# Reading a nanobody interface through its substitutions

The target is a bacterial type II toxin-antitoxin mRNA interferase toxin of the RelE/StbE family.

Target sequence: MVETPRFRRMFRKHVRRDPALRVRIEQTLHLMSEDAFAPSLATHKLSGDLFGLLACSCGYDCRIISTIEVDDVAQQEVVLLLSIGTHEEVY

Starting nanobody, numbered sequentially along its chain: QLQLVESGGGLVQAGGSMRLSCAASGSSDVLAEGWHRQAPGKQRELVAAILLGRINYDDSVKGRFTISRDNTKNTVYLQMNSLKVEDTAVYYCARVDMSDNSFLLYWGQGTQVTVSS

Predicted complex (target, then binder):
Amino acid sequence: MVETPRFRRMFRKHVRRDPALRVRIEQTLHLMSEDAFAPSLATHKLSGDLFGLLACSCGYDCRIISTIEVDDVAQQEVVLLLSIGTHEEVY
Amino acid sequence: QLQLVESGGGLVQAGGSMRLSCAASGSSDVLAEGWHRQAPGKQRELVAAILLGRINYDDSVKGRFTISRDNTKNTVYLQMNSLKVEDTAVYYCARVDMSDNSFLLYWGQGTQVTVSS
């Protein structure tokens, strides 16, 4: 998995507000590294999927936003971590 | 409320060029922006996108289309070269912004591009 600067910034921001969230996010990231589509993640395309954006659960009020990129050098799919948000989405 | 205003569509002969523009009114954290198209009787499909500065193209347009952004005008451009009849579609710009607690999806109104043989 590859972390973006935005993901790192949002991770720090959310953990500052709710330190217990760190453990849940880290556990979720570990599970994603093994299988991004594991059932407990509830991975799904964002409503109206326009750009290949995926959301998975990191707890009750936690969503990790990602996309899958093909790494031309390794010729494999890589999960790119884009951001963290809450379940209160505008759809 | 951010709004997307598209311009630049129309009729063009095969082999020709056209540039689409998508101007955004407002400022926010952009996560994804780009262009989709929908031909008659087909589903809307991605054409080109900028995702946190990373550019991606549909295989059918690679080498012919170029997406770019002018930050001073808050505008995204799609330069379309070597146009083919199969590029005929309604082209929509779209943008996903992200705030602290929400995703905000915006669509343009659509602009018709017609490529004649």

All structures here are computed, and each substitution's effect is inferred from those predictions rather than measured.

## CDR1 and its neighbors around target F51

Q: Binder G34 grazes target F51, and binder L104 rests on target V90. So if I introduce G34A/L104V, does predicted binding go down?

A: Yes, it drops, and the starting design remains the parent, the best design so far. No reliable pose emerges. Alanine may crowd target F51, or the shorter valine may lose its partner.

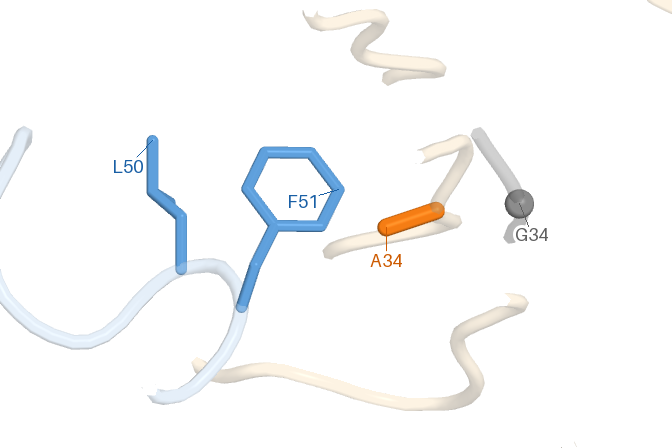
G34A beside target L50 and F51, with the old side chain gray, the new one orange and target residues blue. Only one of the repeated predictions is pictured each time, with dashes for its possible hydrogen bonds; the text follows the consensus of the predictions, so the two can differ.

Q: Binder L31 and G34 touch the target lightly, L51 lies against target L53, T67 and L82, and binder L105 meets target L50 and Y91. Predicted gain, loss or no change from L31Y/G34S/L51F/L105V?

A: A large loss. Three side chains grow at once, so crowding is plausible, but no single substitution can be blamed.

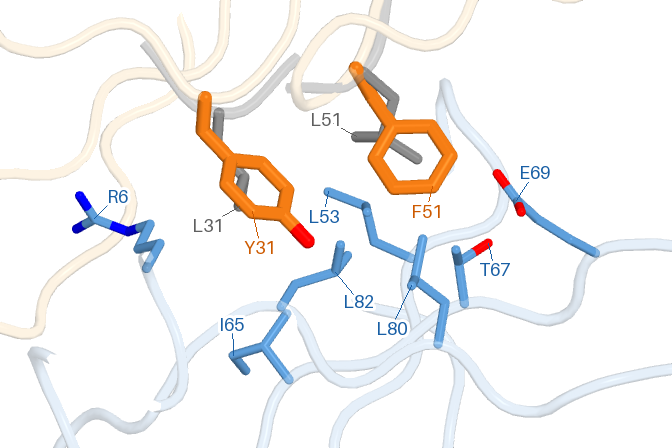
L51F and L31Y, laid onto the parent's pose, near target R6, L53, T67 and L82.

## The rim of the interface

Q: Binder N101, in CDR3, only brushes target T86 and E88. Does N101F leave predicted binding unchanged?

A: Yes, essentially, so the parent stays. The ring settles against target H14, R17 and T86, but these added contacts bring no clear benefit.

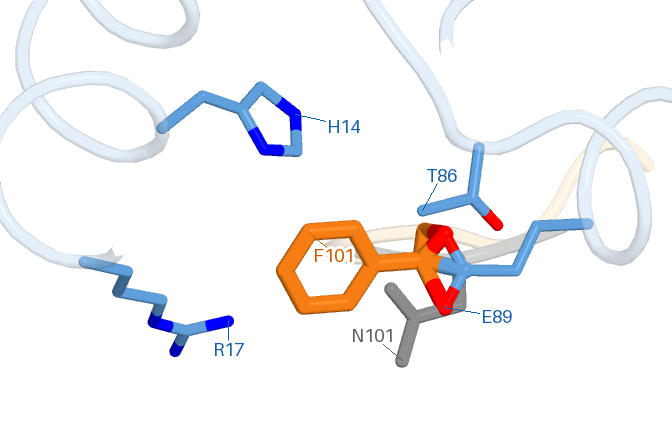
N101F with target H14, R17, T86 and E89.

Q: Binder R54, in CDR2, forms a salt bridge with target E69 and leans on target L80, while binder L105 touches target L50 and Y91. Is the R54Y/L105I variant predicted to bind more strongly?

A: Yes, it appears to, and it becomes the parent. Y54 lies against both old partners without the salt bridge, and I105 keeps only target L50. Elsewhere, binder V96 gains target L50, binder F103 trades target I65 for L53, and binder D29 loses its salt bridge to target R6. Branched isoleucine may reseat CDR3 on this nonpolar patch, though neither substitution is tested alone.

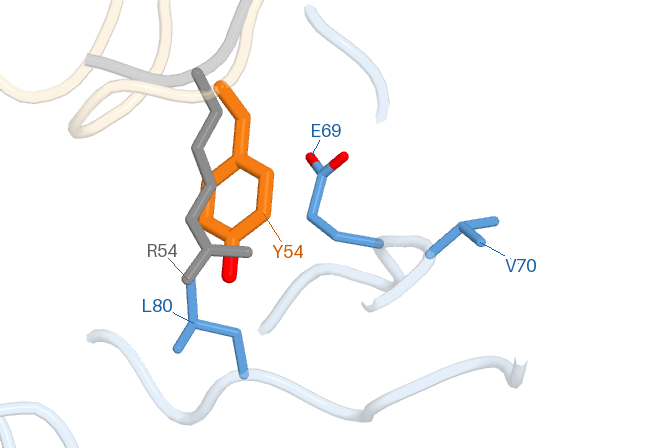
R54Y near target E69, V70 and L80, with the old binder laid onto the new pose.

## The loops facing the target's strands

Q: Binder L31 now contacts target L82, and binder A32 sits against target F51. True or false: L31D/A32V weakens predicted binding.

A: True, and greatly. Aspartate probably pays to shed water beside a leucine, and valine may be too bulky beside the aromatic ring.

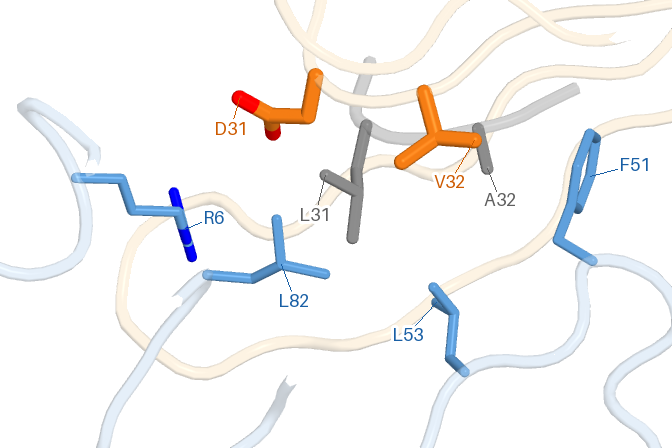
L31D and A32V with target R6, F51, L53 and L82.

Q: Binder F103 nestles among target L46, L53 and V90, with a backbone hydrogen bond to target E89. Binder L31 still meets target L82. If I introduce L31Y/F103R, does modelled binding go down?

A: Yes, it falls steeply. Arginine would bring a charge into a greasy pocket, although the larger tyrosine could also be responsible.

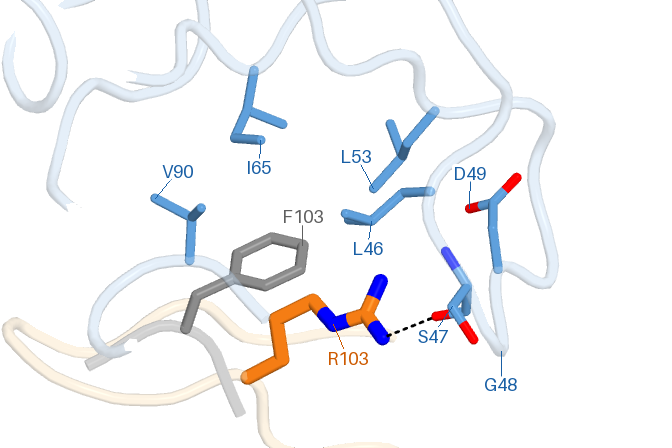
F103R among target residues including L46, L53, I65 and V90.

Q: Binder V96 touches target L50, F51 and L53, next to the pocket holding binder F103. Should we expect gain, loss or no change from V96R/F103I?

A: A large predicted loss. Isoleucine at least stays nonpolar, so suspicion falls first on the long, charged arginine, but the pair cannot be separated.

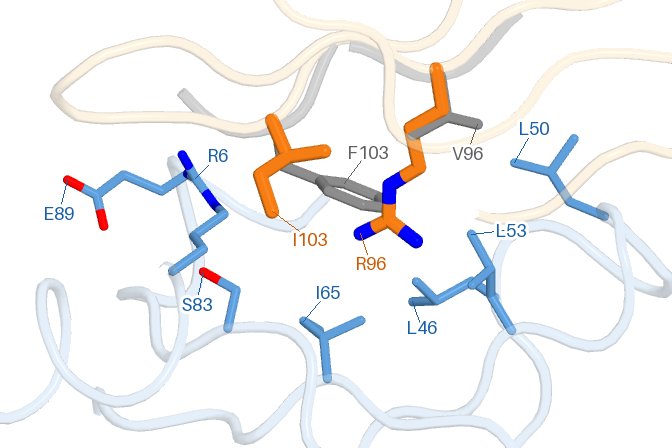
V96R and F103I, laid onto the parent's pose, near target L46, L50, L53 and I65.

Q: Binder Y54 covers target E69 and L80, and binder N56 hydrogen-bonds to that glutamate. Binder A94 abuts target F51, while binder D100 skims target R6, M10 and K13. Does Y54A/N56Y/A94I/D100T leave computed binding unchanged?

A: No, it goes far down. With no dependable pose, lost contact with target E69 and crowding at target F51 are only candidate explanations.

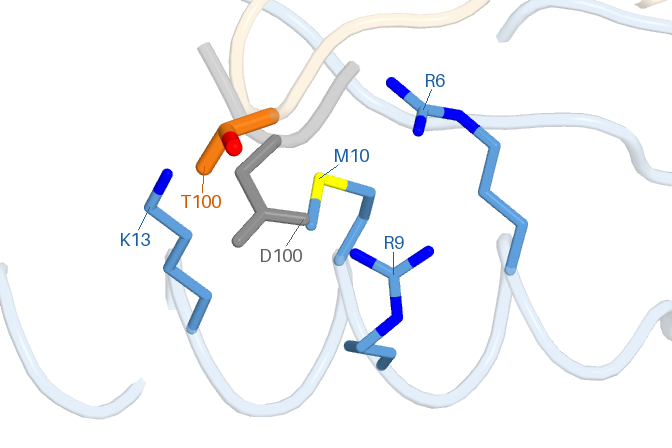
D100T, laid onto the parent's pose, near target R6, R9, M10 and K13.

Q: Binder V96 and F103 share target L53, binder Y54 rests on target E69 and L80, and binder S102 hardly reaches target R6 and E89. Is Y54N/V96W/S102R/F103W predicted to bind more strongly?

A: No, it appears far weaker. Two tryptophans may exceed the room available, since a nonpolar surface selects for shape as well as chemistry.

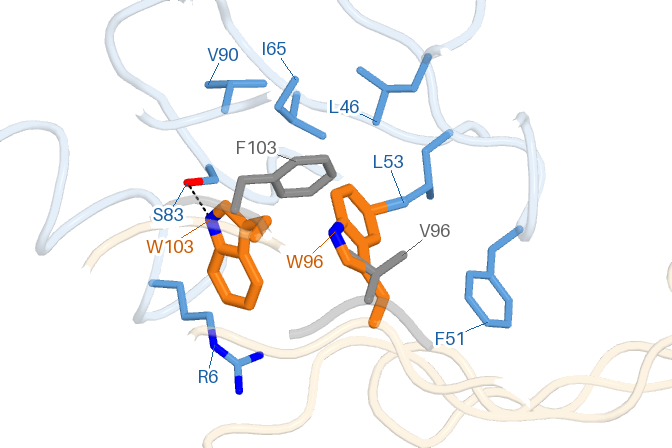
F103W and V96W among target residues including L46, F51, L53 and V90.

Q: Binder E33 grazes target F51, binder L51 meets target T67, binder N56 bonds to target E69, and binder V96 contacts target L50, F51 and L53. True or false: E33D/L51D/N56H/V96I makes a weaker binder in the prediction.

A: True, much weaker. Aspartate at 51 would replace nonpolar contact with a negative charge near target E69, one possible cause among several.

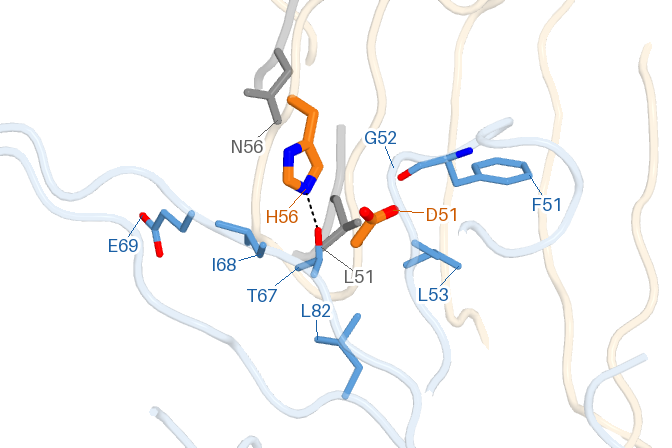
L51D and N56H with target residues including L53, T67, E69 and L82.

## Around the target's L46 to L53 loop

Q: Binder A49, in CDR2, is another small side chain against target F51. So if I introduce A49Y, does predicted binding go down?

A: No, it holds about steady, and the substitution is not carried forward. Tyrosine keeps the contact and adds a hydrogen bond to the backbone of target F51. Binder M98 and F103 meanwhile lose their backbone hydrogen bonds to the target, which may cancel the benefit.

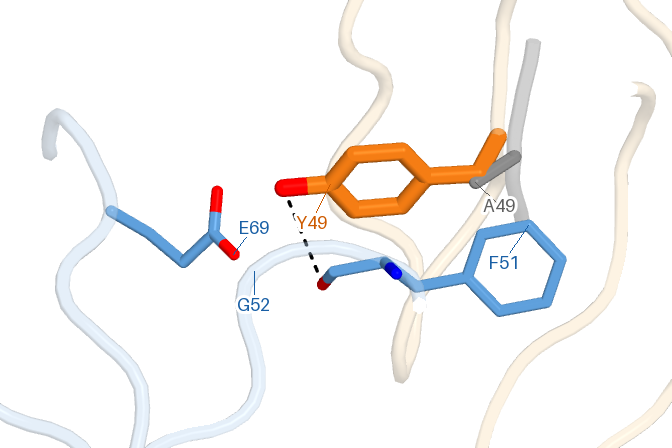
A49Y with target F51, G52 and E69.

Q: Binder Y54 lies on target E69 and L80, and binder I105 on target L50. Computed gain, loss or no change from Y54G/I105L?

A: Loss. This variant amounts to the starting design with glycine at 54. Removing that side chain probably costs contact and loosens CDR2, but giving up isoleucine may matter too.

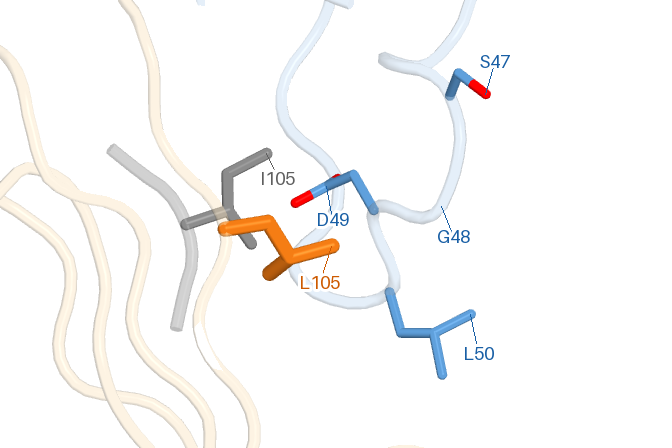
I105L with target S47, G48, D49 and L50.

Q: The ring of binder F103 touches target L46, L53 and V90. Does F103M leave predicted binding unchanged?

A: No, binding goes up, and this variant becomes the parent. Methionine keeps target L46 and V90, plus the backbone bond to target E89, while releasing target L53. This substitution stands alone, so it earns the credit. The contacts do not explain the gain, but a slim, flexible, uncharged chain may fit more comfortably than a rigid ring.

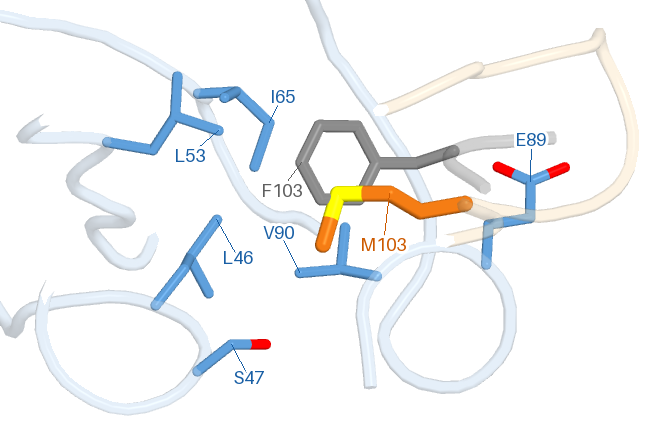
F103M among target residues including L46, L53, E89 and V90.

Q: Binder E33 and G34 make only glancing contact with target F51. Is the E33M/G34Q variant predicted to bind more strongly?

A: No, it appears to bind far more weakly. Light contact need not mean spare room: glycine may provide the very space that the target's ring occupies.

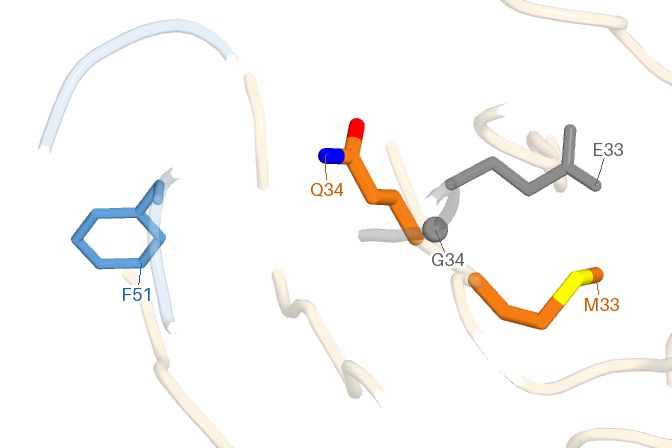
G34Q and E33M beside target F51.

Q: Binder G34 borders that ring, and binder S102 just brushes target E89. True or false: G34F/S102L weakens modelled binding.

A: True, by a wide margin. Alanine, serine, glutamine and phenylalanine at 34 all appear in losing variants. Each comes with other substitutions, but the pattern suggests a need for glycine.

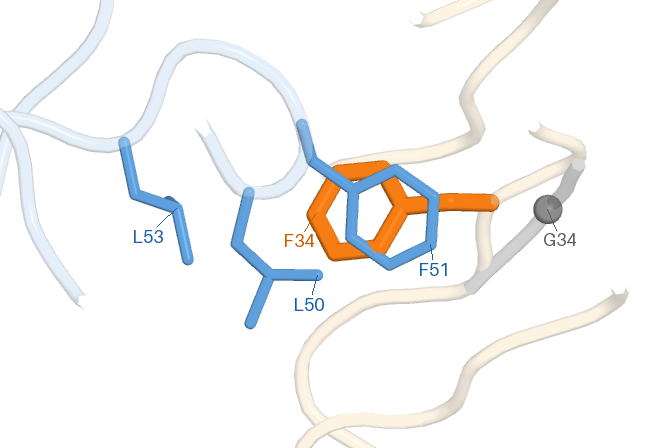
G34F, laid onto the parent's pose, near target L50, F51 and L53.

## Target R6 and the neighboring strands

Q: Binder L52 contacts target T4, R6 and L82, binder Y54 touches target L80, and binder N56 bonds to target E69. Binder M98 lies against target R6 and I65, its backbone bonded to the arginine. If I introduce L52P/Y54R/N56R/M98Q, does predicted binding go down?

A: No, it goes up, giving a new parent. P52 keeps leucine's partners, and R54 restores the salt bridge to target E69. R56 hydrogen-bonds to target T67 and the backbones of target F51 and I68. Q98 bonds to target R6, S83 and the backbone of I84. These polar links, perhaps with a loop stiffened by proline, seem to outweigh packing lost at binder L51 and V96, though the credit belongs to the set.

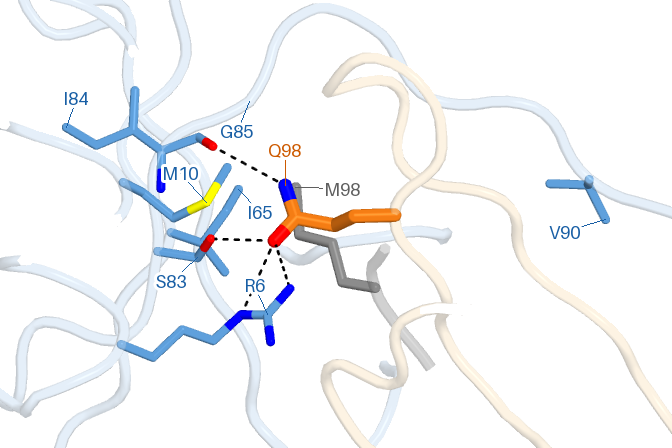
M98Q among target residues including R6, I65, S83 and I84.

Q: Binder L31 now rests against target R6 and S83. Predicted gain, loss or no change from L31R?

A: A large loss, so the parent stays. The new arginine may be repelled by target R6. Variants carrying aspartate or tyrosine here also fare badly, which suggests a broader need for leucine's size and nonpolar character.

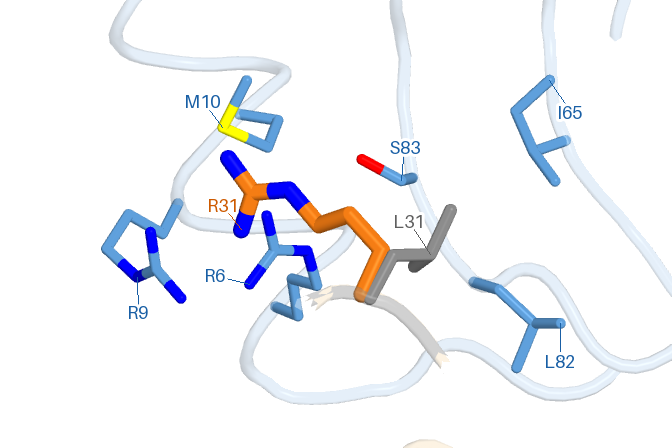
L31R, laid onto the parent's pose, near target R6, M10, L82 and S83.

## The whole interface

The best design carries L52P/N56R/M98Q/F103M/L105I, with position 54 back at its original arginine. Its interface is confidently modelled, and its predicted binding is far better than that of the start.

Final sequence: QLQLVESGGGLVQAGGSMRLSCAASGSSDVLAEGWHRQAPGKQRELVAAILPGRIRYDDSVKGRFTISRDNTKNTVYLQMNSLKVEDTAVYYCARVDQSDNSMLIYWGQGTQVTVSS

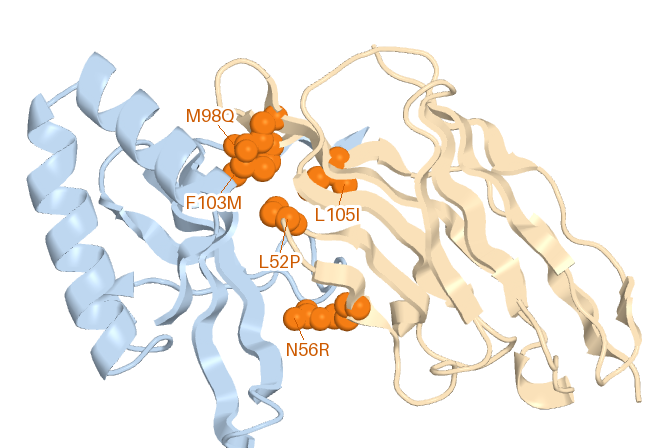
The final complex, with the target pale blue, the binder pale orange and side chains that differ from the start as orange spheres.

The predictions favor a close-fitting cradle for target L50 and F51, built from binder A32, H36, L46, A49, A94, V96 and W107, with glycine kept at 34. In CDR3 they favor medium-sized nonpolar side chains: methionine over phenylalanine at 103 and, less certainly, isoleucine at 105. The backbone of this stretch pairs with target H87, E89 and Y91.

Around that core, the favored design keeps leucine at 31, sets proline at 52 and reaches outward with long polar side chains. Binder R54 meets target E69, while binder R56 and Q98 bond to the target's strands.

The predictions argue against charge at binder 31 and, on evidence from combined substitutions only, against charge at 51, 96 and 103 or added bulk at 32, 34, 94 and 96. Aromatic rings at 49 and 101 are tolerated, but their extra contacts bring no predicted gain.